An antibody Fv against a Burkholderia DUF2623 protein

The surface our antibody covers is mostly helical, with hydrophobic side chains lying between acidic ones and short loops at the edges. It belongs to a DUF2623 domain-containing protein from Burkholderia, and the sequence may be one domain of it.

Here is the target: MATKSQKPQSALDAGYEAGMQADVEPSDYDMSFFEPDYRLGFVVGHSTAESIRRASPMAAAVMAADLGPRYNVPLDVLLEQLELPDDLCGIVEEAYEPGDPDDDESEEDDLA

And here is the starting Fv: VH: DVQLQESGPGLVKPSQSLSLTCTVTGYSITRISNWNWIRQFPGNELEWMGYINFSGSTYYNPSLKSRISITRDTSKNQFFLQLNPVTTEDTATYYCARLALVLTLFQYWGQGTLVTVSA VL: DIKMTQSPSLMSASPGEKVTMTCSASSSVQAFYWYQQKPRSSPKPWIYLASNLASGVPARFSGSGSGTSYSLTISSMEAEDAATYYCQQSSSTTPTFGAGTKLEIK

Structure prediction before any mutation:
């Protein structure tokens, strides 16, 4: 059994451990009160746990694609830390793509 | 491109300290990852020794706990192994390795360095 | 610690033969891996999370298993596949490796 040191944890380390152990993701509201490093750590840890649970790197990509935007984790930093196979990075990237605002410029005339 | 390279003395006397350096290029050791030492005995058996993570926390194989120390120097992007005291049973090829966290895979290994413990 | 037992310790195969080697764990493992090692080289990741091929690994390789019983299969042996293969587990505790299966070409 590996022996953990007794140092104070960084926010990143604490988030990672919480993400690895969580059965239920915290609400977006509750997570918003945590430091950015904690949120990054959580997403990476929870995605890691999901890859293990499902024996699947795709499962990690789907989890990160869900939580990354919801927890306001910057895409570049997240992809750097996840190190997914290249073909799975697109799943995460697509989750960060904003809807095209010009698509919402419908021809509706709602001005009275 | 991530590269790891071990360095240190190849010969150590029993009861003395074994000290090795892993130099990492292409990635910062402060990225969220685990930086490991793994050794391979002359009979080819592999043993995970421990790691230092991105924040400096350490985790050790319980069989080595009283003898092992892993530290780092983030300014040089290096991490270190110290094993004290050593016996001839510590003769092995020592690898440093980076765990890719999400895949939980020892994806990058150094070339390895043979350390012989002999009088 | 979870003990990993690989079988056989040594085997030979002719080109084109199907090869299967096994690894058993003393208790159920969380994550399971295979590494290939050739002489004077470090181990290379080969199969991760039981059944996923690492980058660059030929499609003739496959991995399977769950719980305590895992296998690596080569559908058609090639000379370059001669190597020693190690299984490895990750649990909530100490990662451990099997003693290896040495695969030789006939």
């Amino acid at each position: 059994m590996a022996t953990k040191s007794q140092k104070p944890q960084s926010a990143l380390d604490a988030g990672y451990e919480a993400g690895m152990q969580a059965d239920v993701e915290p609400s977006d509201y509750d997570m918003s009160f945590f430091e950015p490093d904690y949120r990054l750590g959580f997403v990476v840890g929870h995605s890691t746990a999901e890859s293990i649970r499902r024996a699947s790197p795709m499962a990690a990509a789907v989890m990160a694609a869900d939580l990354g935007p919801r927890y306001n984790v910057p895409l570049d930093v997240l992809l750097e830390q996840l190190e997914l196979p290249d073909d799975l990075c697109g799943i995460v990237e697509e989750a960060y793509e904003p809807g095209d605002p010009d698509d919402d410029e419908s021809e509706e005339d709602d001005l009275a | 491109d991530v590269q790891l390279q071990e360095s240190g003395p190849g010969l150590v006397k029993p009861s003395q300290s074994l000290s090795l350096t892993c130099t990492v290029t292409g990635y910062s050791i402060t990225r969220i990852s685990n930086w490991n030492w793994i050794r391979q005995f002359p009979g080819n058996e592999l043993e995970w020794m421990g790691y230092i993570n991105f924040s400096g926390s350490t985790y050790y194989n319980p069989s080595l706990k009283s003898r092992i120390s892993i530290t780092r120097d983030t300014s040089k992007n290096q991490f270190f192994l110290q094993l004290n005291p050593v016996t001839t049973e510590d003769t092995a090829t020592y690898y440093c390795a980076r765990l890719a966290l999400v895949l939980t895979l020892f994806q990058y290994w150094g070339q390895g360095t043979l350390v012989t413990v002999s009088a | 610690d979870i003990k990993m037992t690989q079988s056989p310790s040594l085997m030979s195969a002719s080109p084109g033969e199907k090869v299967t080697m096994t690894c058993s764990a003393s208790s159920s493992v969380q994550a399971f891996y295979w590494y290939q090692q050739k002489p004077r080289s470090s181990p290379k990741p080969w199969i991760y999370l039981a059944s996923n091929l690492a980058s660059g690994v030929p499609a003739r390789f496959s991995g399977s298993g769950s719980g305590t019983s895992y296998s690596l299969t080569i559908s058609s042996m090639e000379a370059e596949d001669a190597a020693t293969y190690y299984c490895q587990q990750s649990s909530s505790t100490t990662p451990t490796f099997g003693a290896g299966t040495k695969l030789e070409i006939k």

Every structure here is predicted, and every effect on binding is computed from those models rather than measured. Numbering runs sequentially along each chain, with no antibody scheme. Binder residues are marked heavy-chain or light-chain; all others are the target's.

At the start, heavy-chain CDR-H2 gathers around Asp13, CDR-H1 and CDR-H3 reach the stretch from Glu80 to Glu83, and the light chain lies along Ile52 to Pro57. We compare each variant with the template, meaning the best design so far.

We begin with heavy-chain N53Q/Y59F. The asparagine hydrogen-bonds to Asp13, while the tyrosine rests on Lys4 and bonds to Glu17. This variant is a poorer predicted binder. Glutamine only grazes Asp13, and phenylalanine lies against Thr3 and Lys4 with no hydroxyl for Glu17. The longer amide may fit awkwardly, though we cannot separate the replacements.

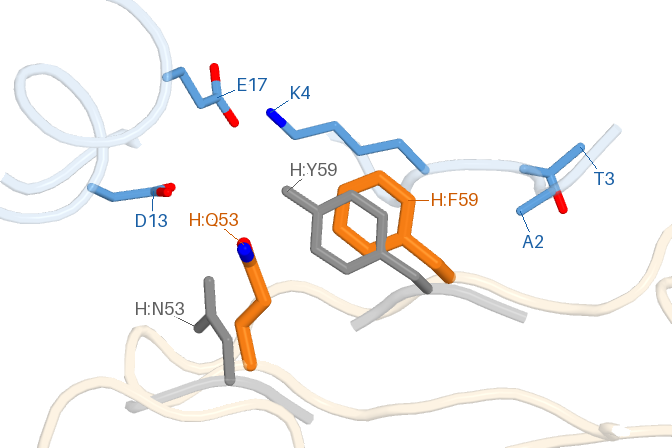
Heavy-chain N53Q/Y59F near Lys4, Asp13 and Glu17, with old side chains gray, new ones orange and target residues blue. These views use one predicted model apiece and draw its polar contacts as dashes; only those that persist from model to model count as bonds in the text.

Next, heavy-chain R98N replaces an arginine salt-bridged to Glu83, and light-chain Q30W a glutamine that brushes Ile52. Predicted binding is much weaker. Tryptophan settles on Ile52, but asparagine makes no lasting contact. The likely cost is the long, positive side chain that paired with Glu83.

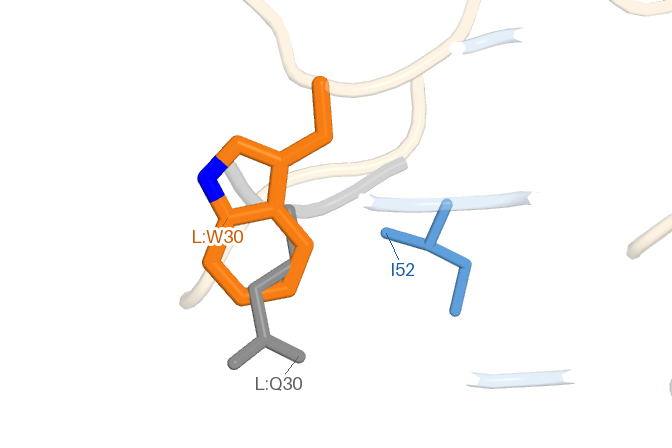
Light-chain Q30W beside Ile52.

Now take light-chain N52D/T93S. The asparagine touches Pro57 and bonds to the Ala55 backbone; the threonine touches Met1. Predicted binding weakens. Aspartate keeps Pro57 but loses the hydrogen bond, and serine lets go of Met1. Added negative charge may be unwelcome against so acidic a target.

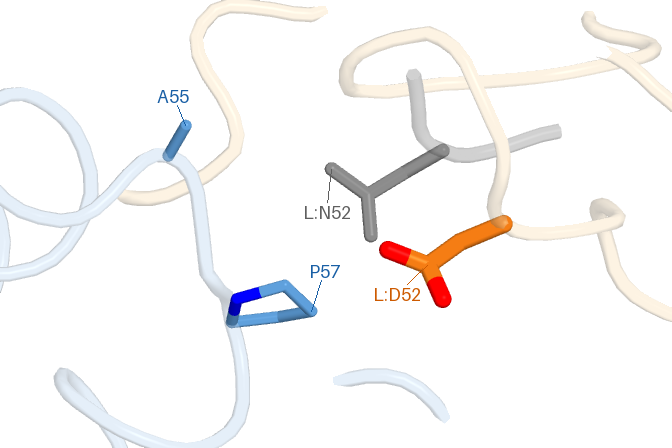
Light-chain N52D with Ala55 and Pro57.

Heavy-chain T58I/Q107D comes with light-chain A31L/T94V. The heavy-chain threonine pairs backbones with Ser5, and the glutamine has no steady partner; the light-chain alanine touches Ile52, and the threonine bonds to the Met1 backbone. We get a poorer predicted binder. Both threonines' contacts vanish, leucine stays on Ile52, and aspartate sits near the like-charged Glu83. Replacing the threonines may unsettle their loops, but no cause is isolated.

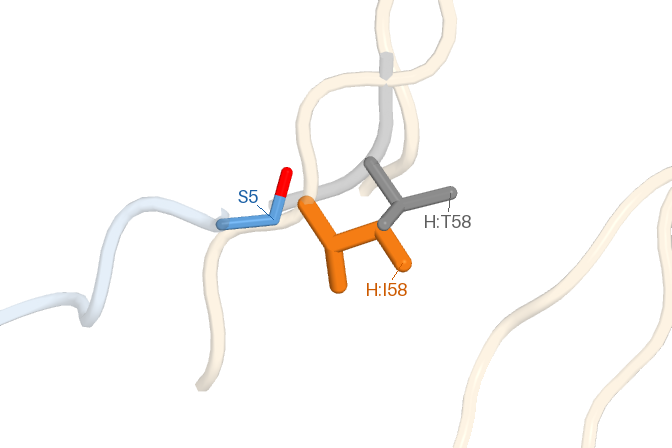
Heavy-chain T58I beside Ser5.

In heavy-chain S57L/Y59V/L103D, the old serine bonds to Asp13, the tyrosine meets Lys4 and Glu17, and the leucine lies on Pro57. Predicted binding is weaker. The new leucine merely skims the target, valine touches Ala2, and aspartate sits against Pro85. A carboxylate is probably a poor substitute for leucine among proline rings.

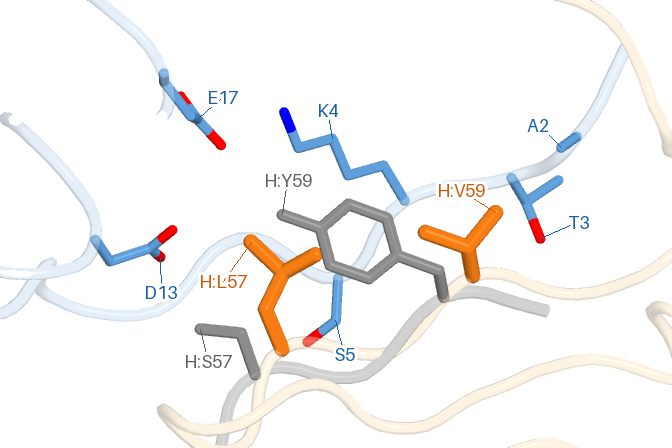
Heavy-chain S57L/Y59V near Ala2, Lys4, Asp13 and Glu17.

What about heavy-chain F54Y/L103W? The phenylalanine covers Leu12 and Asp13, and the leucine meets Pro57. This is a much poorer predicted binder. Yet tyrosine adds a hydrogen bond to Asp13, and tryptophan spans Pro57, Leu84 and Pro85 while bonding to the Glu83 backbone. These contacts don't explain the result, although heavy-chain Ile32 loses Val44, so extra bulk may disturb the fit elsewhere.

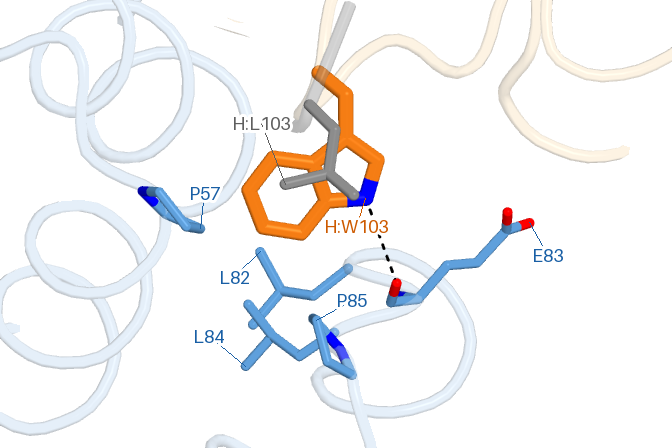
Heavy-chain L103W among Pro57, Glu83, Leu84 and Pro85.

Heavy-chain A100L/Q107D changes CDR-H3, where the alanine hardly reaches Glu83 and the glutamine has no steady contact. The variant is a better predicted binder, and becomes the template with both replacements. Leucine packs against Glu83, as heavy-chain Tyr27 now does, while aspartate stays clear of the target. Plausibly the gain comes from covering the glutamate's hydrocarbon stem, though leucine is not tested alone.

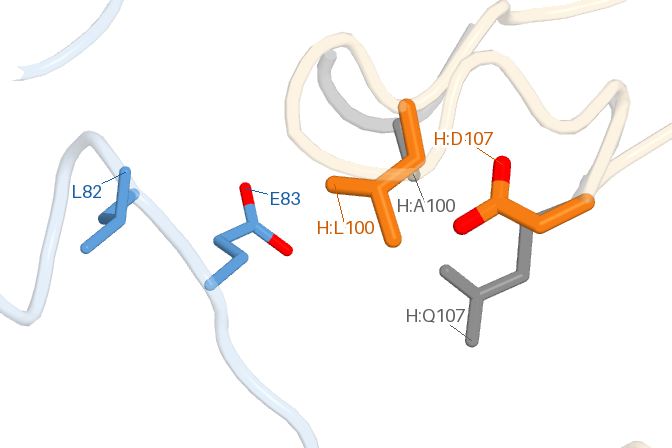
Heavy-chain A100L/Q107D with Leu82 and Glu83.

On this template we try heavy-chain I32V/F54W/R98S/L100Y. The isoleucine touches Leu12, Val44 and Gln81, the phenylalanine touches Leu12, Asp13 and Tyr16, and the arginine and leucine hold Glu83. Predicted binding is far weaker. Both new rings add hydrogen bonds, but valine falls short of Val44 and serine gives up the salt bridge. A second large drop without heavy-chain Arg98 suggests that this charge pair matters.

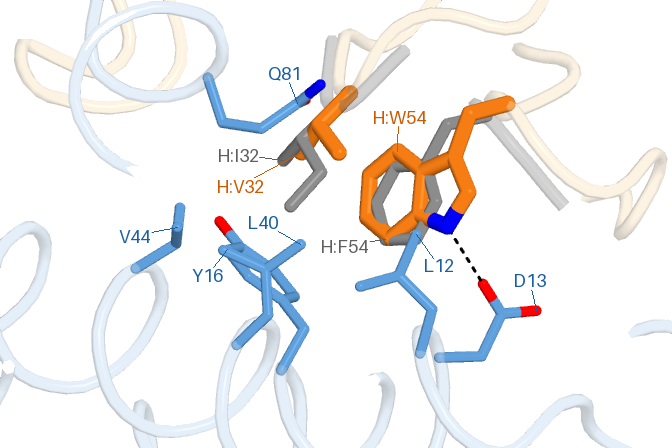
Heavy-chain I32V/F54W among Leu12, Asp13, Tyr16, Val44 and Gln81.

Heavy-chain S55T alters a serine bonded to Asp13, and light-chain Y48P a framework tyrosine lying on Pro57. The result is a far poorer predicted binder. Threonine touches Ser10 and Asp13 without the bond, and the new proline has no stable contact. Aromatic rings pack well against proline, so losing the tyrosine is a likely cause; the framework may also be strained.

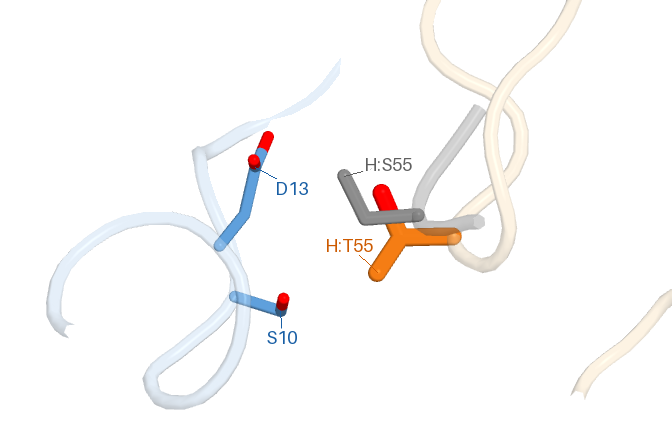
Heavy-chain S55T beside Ser10 and Asp13.

Consider heavy-chain R31S with light-chain L49D. The arginine forms salt bridges to Glu80 and Glu83, and the leucine covers Ser51, Ala55 and Ser56. Predicted binding is much weaker. The antibody cannot be placed reliably, so we have no new contacts to read. Removing a positive charge and putting a negative one on a packing surface could both contribute.

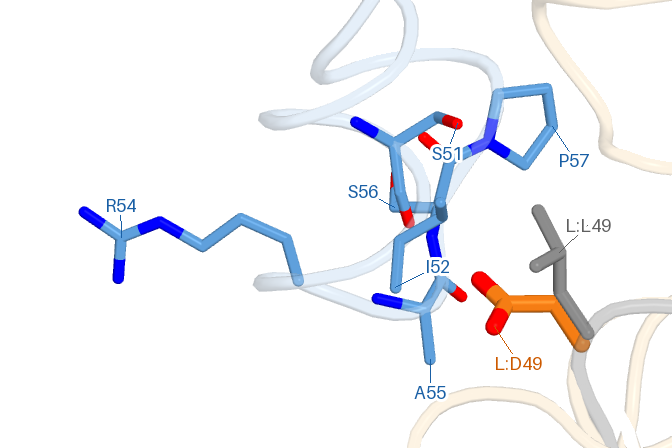
Light-chain L49D, laid onto the template's pose, near Ser51, Ala55 and Ser56.

With heavy-chain Y60F/L100I, we change a tyrosine that grazes Met1 and the leucine on Glu83. This one is a poorer predicted binder. Phenylalanine pairs backbones with Thr3 and isoleucine still touches Glu83, but heavy-chain Tyr27 loses its hydrogen bond to that glutamate. Branching nearer the backbone may disturb the arrangement there.

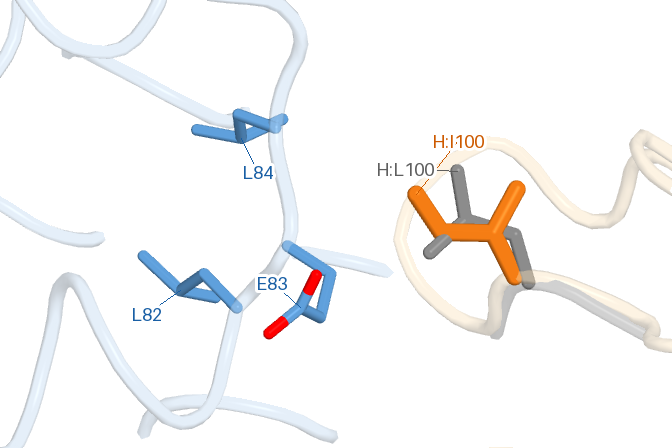
Heavy-chain L100I with Leu82, Glu83 and Leu84.

Heavy-chain Y60F/L103S changes the same tyrosine along with the leucine touching Pro57 and Pro85. Predicted binding comes out far weaker. Phenylalanine only brushes the target's N-terminus, serine holds neither proline, and heavy-chain Asp107 now lies near Glu83. The lost hydrophobic packing seems the likeliest reason.

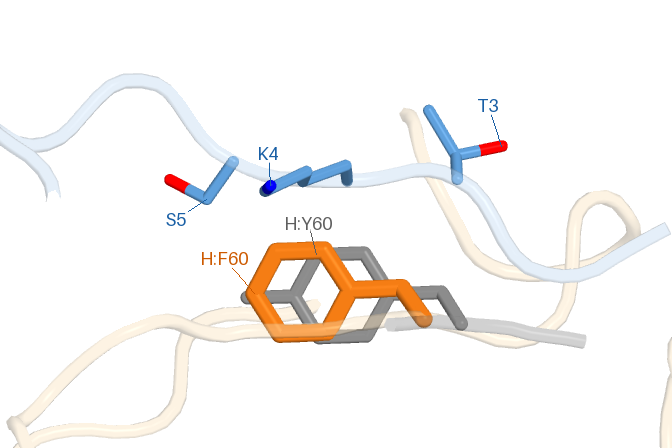
Heavy-chain Y60F near Thr3, Lys4 and Ser5.

We turn to heavy-chain T104Q with light-chain Q30K/T93S. The heavy-chain threonine rests on Ile52, the light-chain glutamine grazes it, and the light-chain threonine now has no steady partner. Predicted binding is stronger, and all three replacements enter the template. The new glutamine keeps Ile52, adds Thr48 and bonds to Tyr16, while lysine and serine make only glancing contacts. The glutamine's longer polar reach may be what helps.

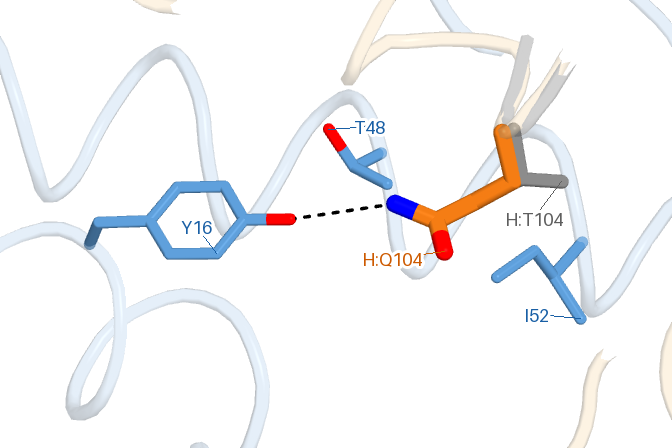
Heavy-chain T104Q with Tyr16, Thr48 and Ile52.

In heavy-chain T58N/L100V/L103P, the threonine pairs backbones with Ser5, and the leucines touch Glu83 and Pro57 respectively. We get a much poorer predicted binder. Asparagine gains contact with Ser5 and valine stays on Glu83, but proline leaves Pro57 and scarcely reaches Ser51. It probably costs packing and may reshape CDR-H3, whose neighbouring contacts change.

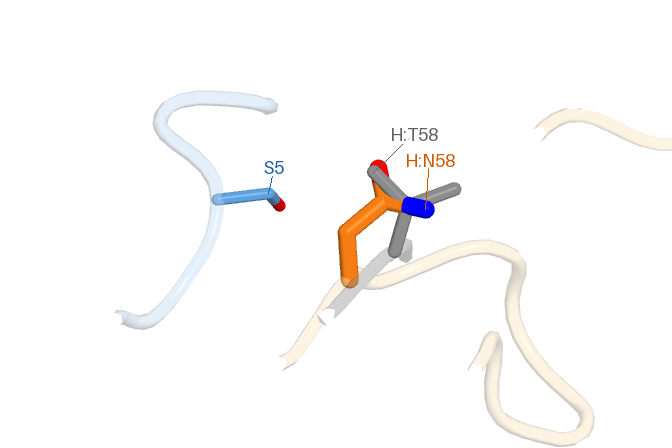
Heavy-chain T58N beside Ser5.

Heavy-chain F54G/Y59W and light-chain Y48S replace three aromatic residues. The first touches Leu12 and Asp13, the second Lys4 and Glu17, and the third Pro57. Predicted binding is far weaker. Tryptophan lies along Ala2 to Lys4, while glycine and serine hold nothing steadily. Stripping rings from two separate patches is a plausible explanation.

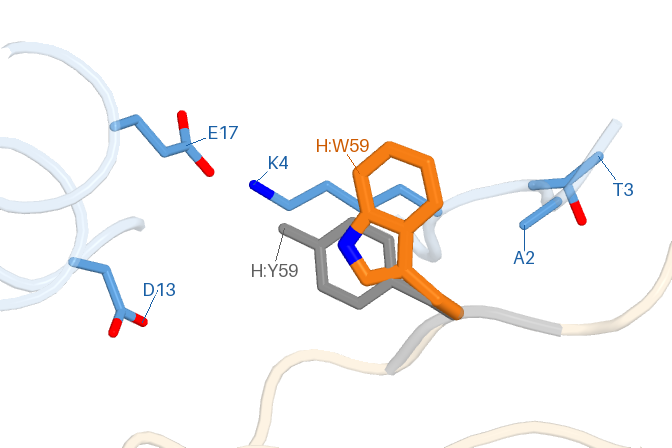
Heavy-chain Y59W near Ala2, Thr3, Lys4 and Glu17.

Now comes heavy-chain S55G/V102P with light-chain T94A. The serine touches Asp13; the valine touches Ser47, Leu82 and Leu84, with a backbone bond to Ser51; the threonine skims the N-terminus. This is a much poorer predicted binder. Proline keeps all but Ser47, glycine leaves Asp13, and alanine grazes Ala2. Heavy-chain Gln104 also loses its bond to Tyr16, so proline may be distorting the loop.

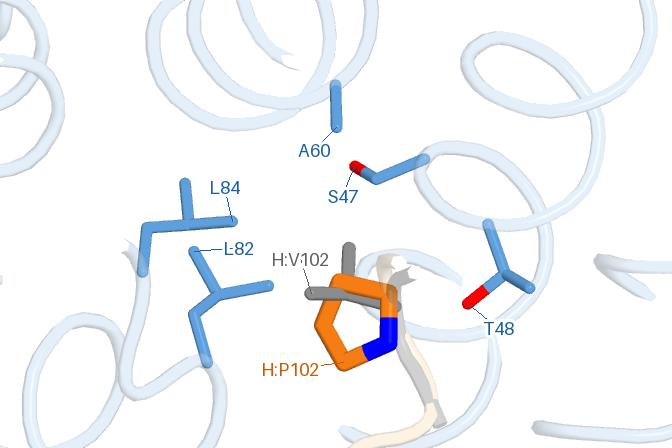
Heavy-chain V102P among Ser47, Leu82 and Leu84.

Heavy-chain N53S/Y59S is joined by light-chain A31L/A50T. The asparagine bonds to Asp13, the tyrosine meets Lys4 and Glu17, and of the alanines only the first has a steady contact, with Ile52. The variant is a better predicted binder, and all four replacements carry forward. Neither serine nor the threonine engages the target, but the pose shifts. Leucine covers Ile52 and Ala55, light-chain Lys30 bonds to the Arg53 backbone, and heavy-chain Ile32 gains Tyr16. That same leucine appeared in an earlier losing variant, so the gain may depend on the combination, with smaller CDR-H2 side chains letting the Fv reseat.

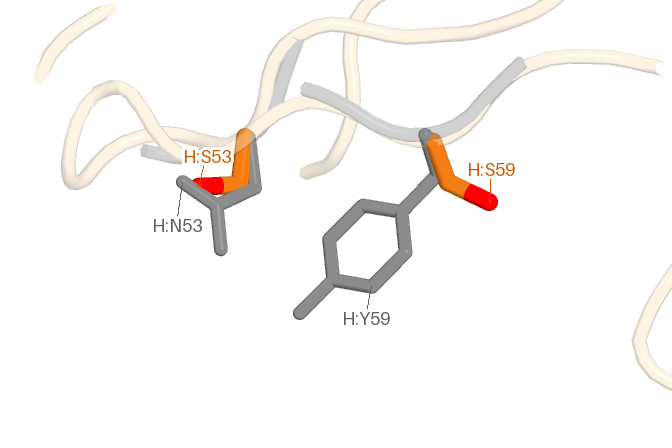
Heavy-chain N53S/Y59S, with the old binder laid onto the new pose and no target residue close enough to draw.

Take heavy-chain Y27R/S55P with light-chain K30R/N52G. The tyrosine bonds to Glu83, the serine touches Asp13, the lysine bonds to the Arg53 backbone, and the asparagine touches Pro57. Predicted binding is essentially unchanged, so the template stays. The heavy-chain arginine forms a salt bridge to Glu83, proline keeps Asp13, the light-chain arginine bonds to the Ile52 and Arg53 backbones, and glycine loses Pro57. Gains and losses may cancel.

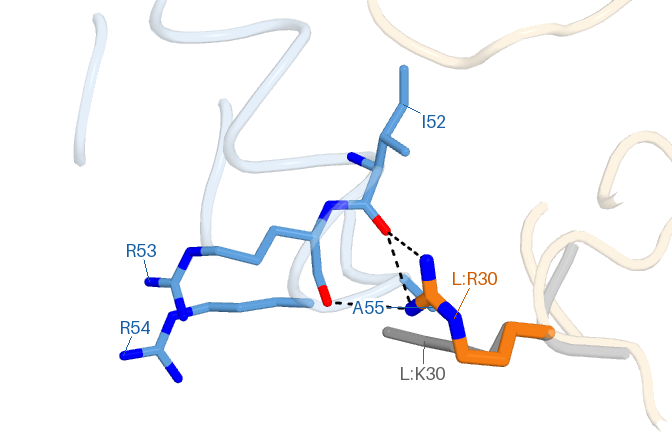
Light-chain K30R beside Ile52 and Arg53.

Our best design therefore carries heavy-chain N53S/Y59S/A100L/T104Q/Q107D and light-chain Q30K/A31L/A50T/T93S. It is a far better predicted binder than the start, with a confidently modelled interface.

Its sequence is: VH: DVQLQESGPGLVKPSQSLSLTCTVTGYSITRISNWNWIRQFPGNELEWMGYISFSGSTSYNPSLKSRISITRDTSKNQFFLQLNPVTTEDTATYYCARLLLVLQLFDYWGQGTLVTVSA VL: DIKMTQSPSLMSASPGEKVTMTCSASSSVKLFYWYQQKPRSSPKPWIYLTSNLASGVPARFSGSGSGTSYSLTISSMEAEDAATYYCQQSSSSTPTFGAGTKLEIK

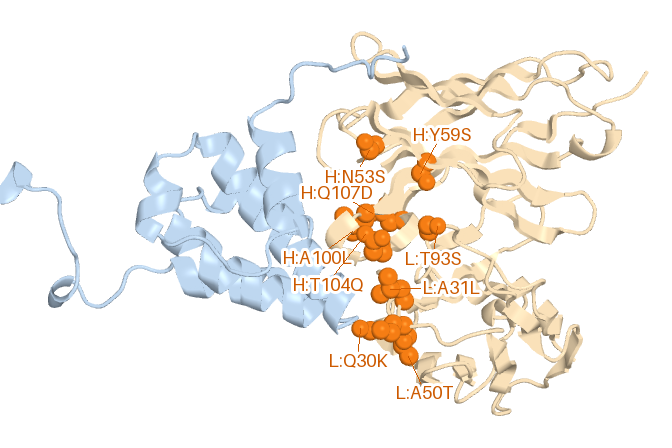
The final complex, with the target pale blue, the binder pale orange and side chains that differ from the start as orange spheres.

So what does this target want? The replacements came in groups, so each lesson is an inference. At Glu80 and Glu83, the predictions favor long positive side chains, heavy-chain Arg31 and Arg98, with heavy-chain Tyr27 and Leu100 enclosing Glu83. Around Pro57 they favor hydrophobic and aromatic cover from heavy-chain Leu103 and light-chain Tyr48 and Leu49. Near Ile52 they favor light-chain Leu31 for packing, alongside the long polar side chains of heavy-chain Gln104 and light-chain Lys30, although the glutamine's bond to Tyr16 is absent from the final model.

On the helix bearing Leu12 and Tyr16, the predictions favor the hydrophobic heavy-chain Ile32, Phe54 and Leu101, while heavy-chain Val102 holds Ser51 and Leu82. The hydrogen bonds from heavy-chain positions 53 and 59, and the contacts with the target's N-terminus, appear dispensable in the final pose.

The predictions argue against removing those arginines, putting proline at heavy-chain 102 or 103, and placing acidic or very small side chains at heavy-chain 103 or in place of the light-chain tyrosine and leucine by Pro57. They also caution against larger rings at heavy-chain 54 and 103, where extra contacts come with weaker predicted binding.